# Fitting a minibinder to the edge of a crystallin sheet

The exposed edge of a β-sheet poses a mixed chemical problem. Its backbone offers hydrogen bonds that water already satisfies, and its side chains can set charged groups close to oily ones. A binder has to repay the cost of displacing that water while suiting both kinds of neighbour. Here the site is such a strand, with adjoining loops and a short helix, on a beta/gamma crystallin 'Greek key' domain-containing protein from monotremes.

The target sequence is: MGKITFYEDRAFRGRCHQRSSDHSNLQAYFSHCNSIRVESGSWMVYERPNYLGGQYYLRPGDYPDYQHWMGLSDAVRSCCLIPSSSTHRIRLYEREDQKGQMVELSDDCPSLYDCFQLSEIPSISVLEGCWILYEMANFWGRQFLLRPGQYGHFLDWGAAHARAGSLRRVLDLH

The starting minibinder, 65 residues long, is: GVLIRLELENKKGETLYMMLEKKDDGRYYLNVGENPDAEPEVYESPSKKEARKVLQKKMKEFKAQ

Folding the sequences together gives this model.
């Protein structure tokens, strides 16, 4: 169980709304979100209802404006609590539908290109744990939550293209 | 535990399998072979950084063939 607080105004001011678990539509509680405080858990927040639109990974900490979660606007309309795991395994495939050459990782990778000469990932299998896929190296750019399961095409994780630069595990924090 | 597994194929249709693991002794072991069932060549390293350099070198040598 987690604890996240959404504030309408910057610097944790204005009306606020707190969640301990997933919510598919935050529009009933606020029309805009300009700061967030994460007290516990790892969270994914989404620009649109039903876990759609831009995705932003938040660890425990303070986010005094939307630039701090790398957002493009004050739109936050859904959120989910990311399950914790002690183990992490992910497979990255050369072709769609888990075909072709494969790289399996159990640790963070700050540059898929430097380590494996990979610039695109057409399909993915997440075997254990949750992961955040970043469009650019060093955990920059568009972000995509990957839960255990099969992603036969980049549309399956919400991306507009197969470009990928880095990956990190969603870890239990002590 | 196992940190990386690679399954690659070159232009000649030859295959490369590599598996990097960190064992309980705190050291890193890169296993290199044609497939997971082949007797591997094993490269020992004291750090993750050094083990990755060996892995990258083996990848480049394989892709150049």
């Amino acid at each position: 169980m987690g604890k996240i607080t959404f504030y309408e105004d910057r610097a944790f001011r204005g009306r606020c709304h707190q969640r301990s678990s997933d919510h598919s539509n935050l529009q009933a509680y606020f029309s805009h979100c300009n700061s967030i405080r994460v007290e516990s858990g790892s969270w994914m927040v989404y620009e649109r209802p039903n876990y759609l639109g831009g995705q932003y990974y938040l660890r425990p900490g303070d986010y005094p404006d939307y630039q701090h979660w790398m957002g493009l606007s004050d739109a936050v309309r859904s959120c989910c609590l990311i399950p914790s795991s002690s183990t992490h395994r992910i497979r990255l495939y050369e072709r769609e539908d888990q075909k072709g050459q494969m790289v399996e990782l159990s640790d963070d990778c700050p540059s898929l290109y430097d380590c494996f000469q990979l610039s695109e990932i057409p399909s993915i299998s997440v075997l254990e744990g949750c992961w955040i896929l970043y469009e650019m190296a060093n955990f920059w750019g568009r972000q995509f939550l990957l839960r255990p399961g099969q992603y036969g095409h980049f549309l399956d994780w919400g991306a507009a293209h197969a470009r990928a630069g880095s990956l990190r595990r969603v870890l239990d924090l002590h | 535990g196992v940190l990386i597994r690679l399954e690659l194929e070159n232009k000649k249709g030859e295959t490369l399998y590599m598996m990097l693991e960190k064992k309980d002794d705190g050291r890193y072991y890169l296993n290199v072979g044609e497939n997971p069932d082949a007797e591997p060549e094993v490269y020992e390293s004291p750090s993750k950084k050094e083990a990755r350099k060996v892995l990258q070198k083996k990848m480049k040598e394989f892709k150049a063939q």

All structures and outcomes here are computed predictions, and none has been tested by experiment.

In the starting model, the binder's first strand pairs with target Met102, Glu104 and Ser106, while its helix lies against target Asp114 and Phe116. Every substitution is in the binder, and every residue numbered above 65 is the target's. Each design is built on and compared with the best so far, the incumbent.

## 1. Position 16

Does arginine in place of Leu16 increase binding, decrease it or leave it unchanged? Predicted binding increases, and this design becomes the incumbent.

Neither side chain at this second-strand position keeps contact with the target, and binder Leu8 draws back from target Gln101. The contacts do not explain the gain.

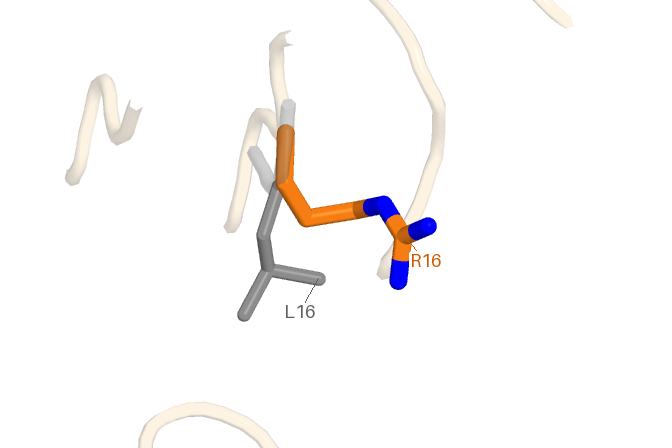
Arginine in place of Leu16, with no target residue near enough to draw; close-ups show old side chains in gray, new ones in orange and target residues in blue. Each close-up shows one of several predicted models, with close polar atoms joined by dashes; the text follows the consensus of the predictions, so the two can differ.

## 2. Positions 52 and 59

Would methionine in place of Arg52, with lysine in place of Met59, make a stronger or a weaker candidate? Stronger, the prediction suggests, and both are carried forward.

In the binder's helix, Arg52 only grazes target Asp108 and Cys115, whereas methionine settles against Cys115, a suitably nonpolar partner. Lys59 trades methionine's packing against target Phe116 for hydrogen bonds to that residue's backbone and to Gln117. Binder Lys63 also gains a hydrogen bond to Gln101. Either substitution could be responsible.

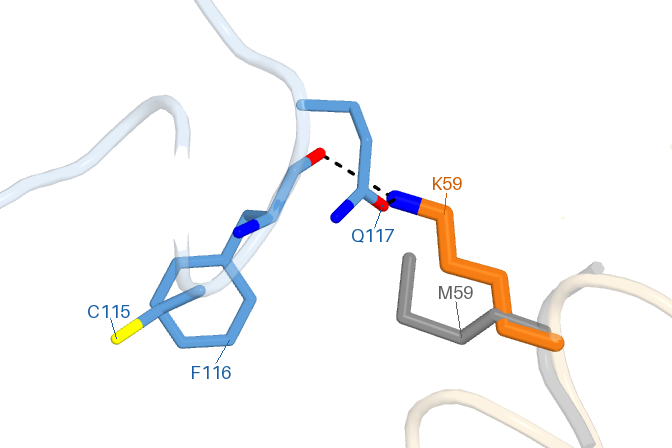
Lysine in place of Met59, beside target Cys115, Phe116 and Gln117.

## 3. Positions 7 and 8

Is the binder worse with alanine in place of Glu7 and tyrosine in place of Leu8? Yes, it is predicted to bind far worse.

In the incumbent's first strand, Glu7 pairs with the backbone of target Met102 and rests against that residue, while Leu8 skims Gln101. The variant cannot be placed reliably on the target, so the cause stays open.

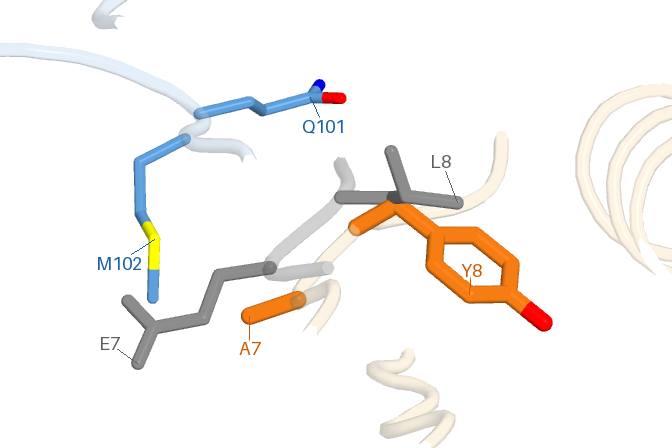
Alanine in place of Glu7 and tyrosine in place of Leu8, with target Gln101 and Met102.

## 4. Positions 27 and 59

Would ordering lysine in place of Arg27 and methionine in place of Lys59 give you a better binder? Yes, by prediction, and this design becomes the incumbent.

Position 27, on the third strand, has no lasting target contact either way. Met59 gives up lysine's hydrogen bonds and again lies against target Phe116. Covering an aromatic ring may be worth more than polar bonds that compete with water, though Lys27 could also contribute.

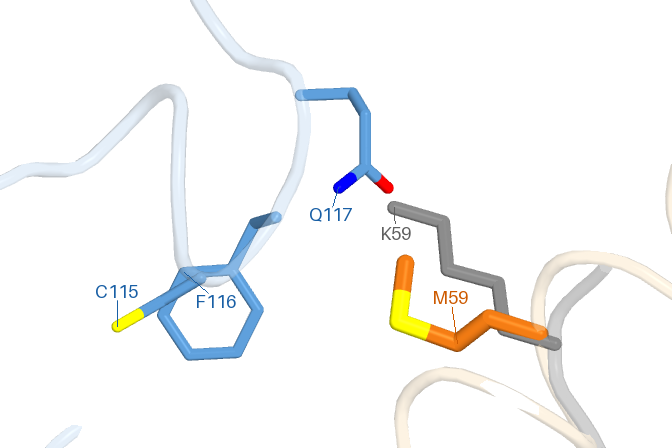
Methionine in place of Lys59, near target Cys115, Phe116 and Gln117.

## 5. Position 5

Might the design with asparagine in place of Arg5 bind more poorly? Yes, poorer binding is expected.

Arg5, on the first strand, forms a salt bridge with target Glu104, despite the like charge of target Arg89 nearby. Asparagine keeps the backbone pairing and packing, and hydrogen-bonds to Glu104, but it is neutral. The lost attraction probably outweighs the relief from repulsion.

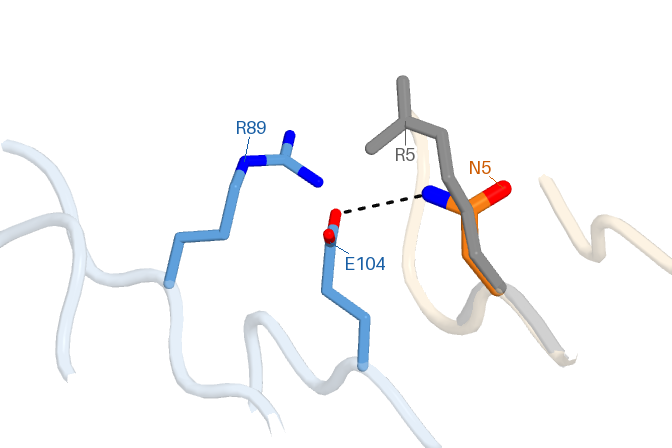
Asparagine in place of Arg5, with target Arg89 and Glu104.

## 6. Positions 6 and 60

Does tyrosine in place of Leu6, with serine in place of Lys60, sacrifice binding strength? Yes, predicted strength falls.

Like leucine, tyrosine reaches from the first strand to target Val103 and Phe116, while helix position 60 only brushes Gln117 either way. Binder Met59 gains contact with Gln117, and Glu9 loses its packing against Gln101. A bulkier ring with a polar tip may suit this oily patch less well, but serine's part is not separated.

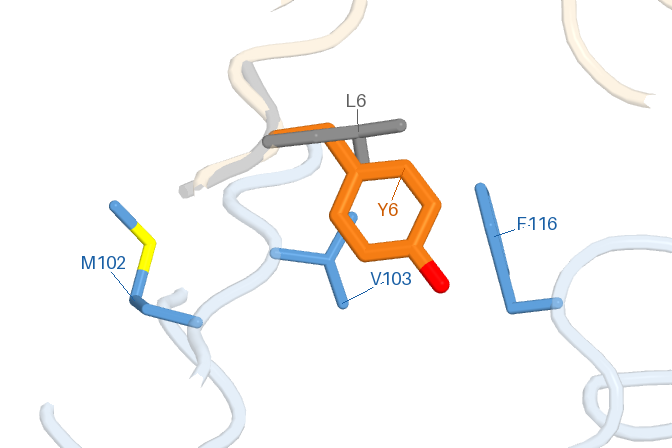
Tyrosine in place of Leu6, beside target Met102, Val103 and Phe116.

## 7. Positions 8 and 52

Is binding increased, decreased or unchanged by threonine in place of Leu8 and glutamate in place of Met52? It is greatly decreased in the model.

Thr8 gains packing and a hydrogen bond with target Gln101, but binder Glu9 loses its hold there. Leu6 parts from target Phe116 as Leu55 meets it. Glu52 still touches Cys115, and a charge against that nonpolar residue may be costly, although the changes along the strand could matter as much.

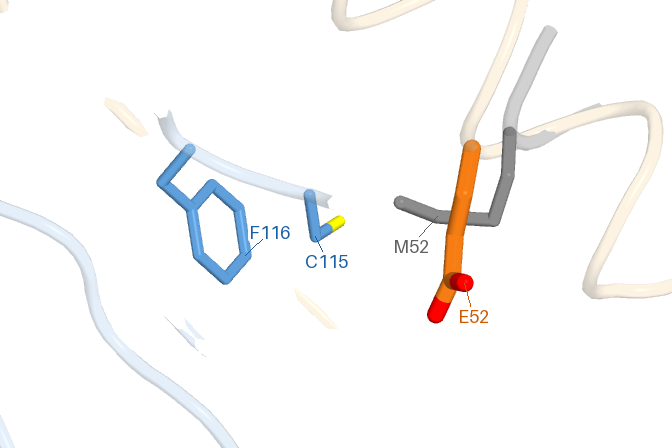
Glutamate in place of Met52, near target Cys115 and Phe116.

## 8. Positions 6 and 59

Is a design with alanine in place of Leu6 and isoleucine in place of Met59 a stronger or a weaker candidate? Weaker, it seems from the model.

Ile59 still meets target Phe116, but Ala6 no longer reaches it and scarcely meets Val103. That lost nonpolar contact is the likelier cause, and new packing by binder Gln56 against Asp114 and Lys60 against Gln117 apparently fails to compensate.

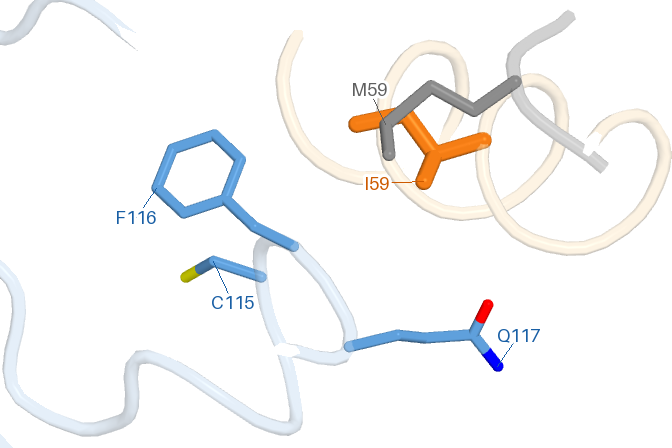
Isoleucine in place of Met59, with target Cys115, Phe116 and Gln117.

## 9. Positions 3 and 56

Does valine in place of Leu3, with serine in place of Gln56, leave a worse binder than the incumbent? Yes, computed binding is worse.

Position 3 pairs with target Ser106 through its backbone, which valine does too. From the helix, Gln56 hydrogen-bonds to the backbone of target Asp114 and Cys115, and the shorter serine does not. Lost reach is a plausible explanation, though binder Glu9 also loses its packing against Gln101.

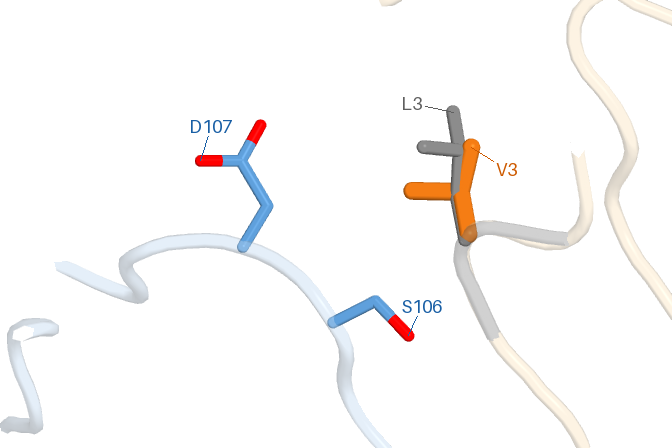
Valine in place of Leu3, beside target Ser106 and Asp107.

## 10. Position 7

Would leucine in place of Glu7 give you a better binder than you have now? No, the prediction is an equivalent one, so Glu7 stays.

Both residues pair with the backbone of target Met102 and lean against that residue. Charge appears to matter little here.

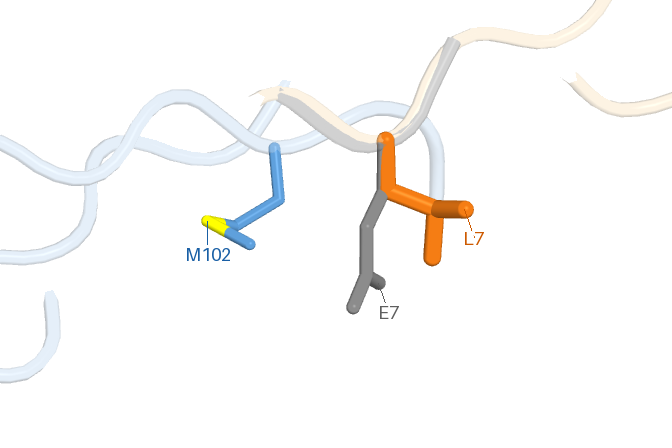
Leucine in place of Glu7, next to target Met102.

## 11. Position 63

Should you expect poorer binding with threonine in place of Lys63? No, predicted binding is similar, and the incumbent stays.

Near the end of the binder's helix, either residue makes only glancing contact with target Gln101. Binder Glu9 loses its packing there at no evident cost.

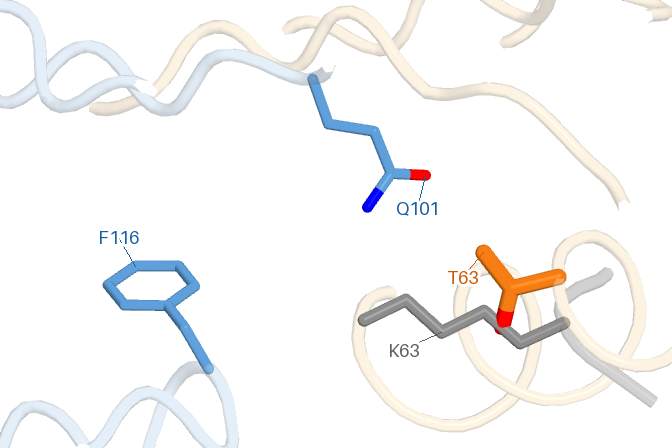
Threonine in place of Lys63, with target Gln101 and Phe116.

## 12. Position 59

Does glycine in place of Met59 cost binding strength? Yes, modelled strength drops.

With no side chain, position 59 loses touch with target Phe116. Binder Lys63 takes over from Glu9 in resting against Gln101. This lone substitution suggests that a side chain reaching the target matters here, although glycine may also loosen the helix.

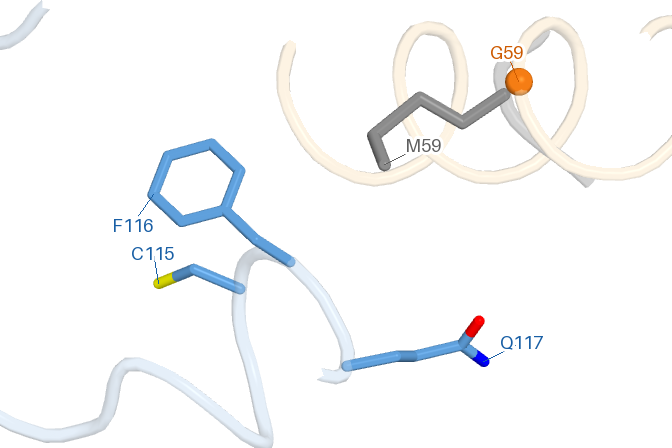
Glycine in place of Met59, near target Cys115, Phe116 and Gln117.

## 13. Position 63

Does glutamate in place of Lys63 raise binding, lower it or leave it unchanged? Predicted binding is essentially unchanged, so Lys63 stays.

A faint contact with target Gln101 becomes a faint one with Gln117, and binder Glu9 again loses its packing. Tolerance of a reversed charge suggests that position 63 is peripheral.

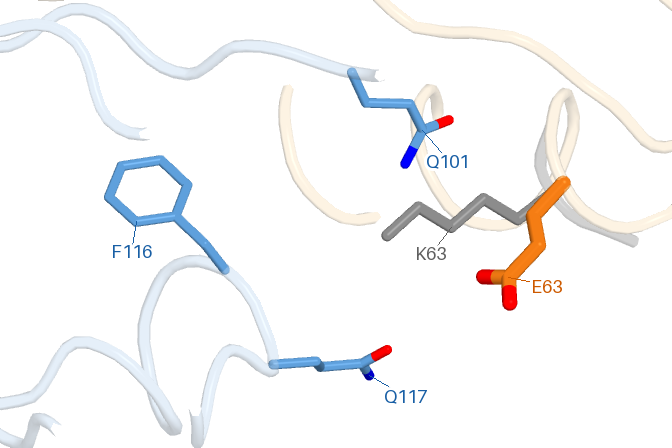
Glutamate in place of Lys63, with target Gln101, Phe116 and Gln117.

## 14. Positions 6 and 56

Would serine in place of Leu6 and isoleucine in place of Gln56 strengthen or weaken the candidate? They are predicted to weaken it greatly.

No dependable bound structure emerges, so we can only infer why. Small, polar serine is a poor match for target Val103 and Phe116, which leucine covers, and isoleucine's side chain cannot make glutamine's hydrogen bonds to the target backbone.

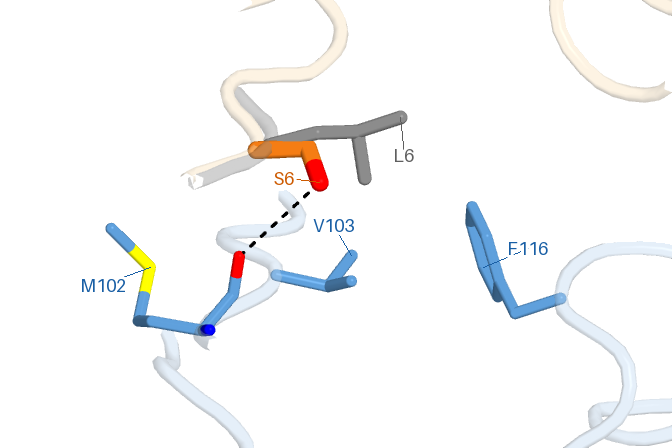
Serine in place of Leu6, beside target Met102, Val103 and Phe116.

## 15. Positions 5 and 6

With isoleucine in place of Arg5 and glycine in place of Leu6, is this a worse binder than the incumbent? Yes, far worse by prediction.

Ile5 keeps the backbone pairing and packing with target Glu104 but loses the salt bridge. Gly6 leaves Phe116 and hardly meets Val103. Both losses may count, as may glycine's flexibility within a strand.

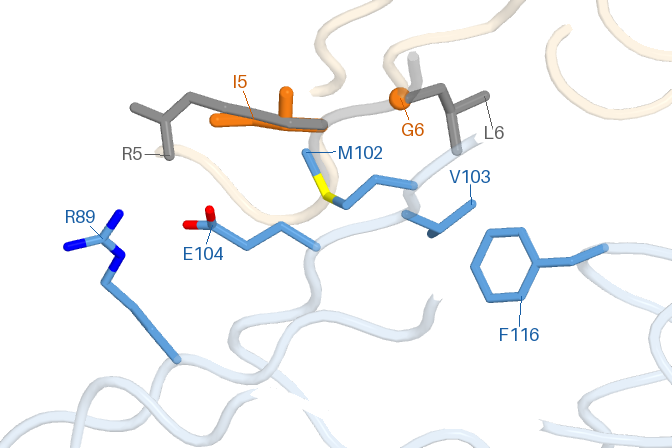
Isoleucine in place of Arg5 and glycine in place of Leu6, with target Arg89, Met102, Val103, Glu104 and Phe116.

## 16. Positions 5 and 7

Does lysine in place of Arg5, with leucine in place of Glu7, sacrifice binding strength? No, predicted strength is preserved, and the incumbent stays.

Lysine retains the salt bridge to target Glu104, still close to Arg89, and Leu7 keeps the contacts with Met102. Since Leu7 alone makes little difference, either positive residue seems to serve at position 5.

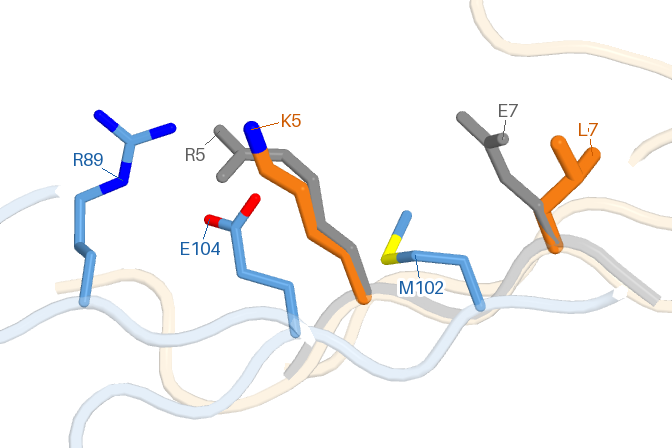
Lysine in place of Arg5 and leucine in place of Glu7, with target Arg89, Met102 and Glu104.

## What this target wants

The best design overall is design 4: GVLIRLELENKKGETRYMMLEKKDDGKYYLNVGENPDAEPEVYESPSKKEAMKVLQKKMKEFKAQ

It carries arginine in place of Leu16, lysine in place of Arg27 and methionine in place of Arg52. It is predicted to bind far better than the start, with a confidently modelled interface.

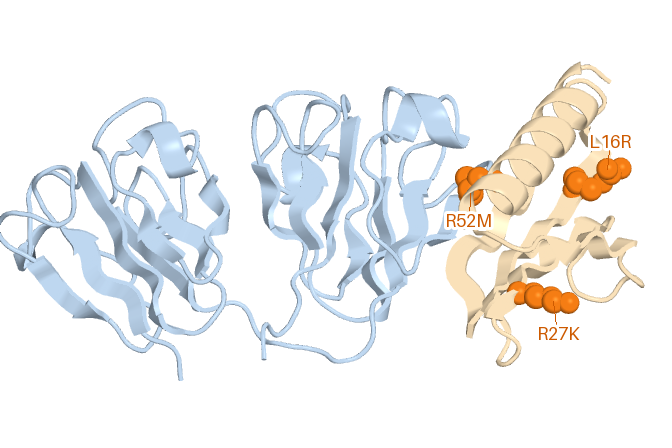
The whole final complex, with the target in pale blue, the binder in pale orange and the side chains that differ from the start as orange spheres.

The predictions favor a binder strand whose backbone at positions 3, 5 and 7 pairs with target Ser106, Glu104 and Met102. On that strand they favor a positive side chain at 5, facing Glu104, and leucine at 6, against Val103 and Phe116. Every design with a smaller or larger residue at 6 fares worse, though each carries a second substitution.

From the helix, they favor methionine at 59, joining binder Ile4 and Leu6 around target Phe116. Paired substitutions also point, less firmly, to an uncharged, nonpolar residue at 52 against Cys115, and to a hydrogen-bonding side chain at 56 long enough to reach the target backbone. Binder Lys48 forms a salt bridge with Asp107, but its worth is untested.

Position 7 accepts glutamate or leucine, and position 63 accepts either charge. The changes to avoid, by these predictions, are removing the charge at 5, stripping away the side chain at 6 or 59 and, more tentatively, shortening 56 or placing a charge at 52.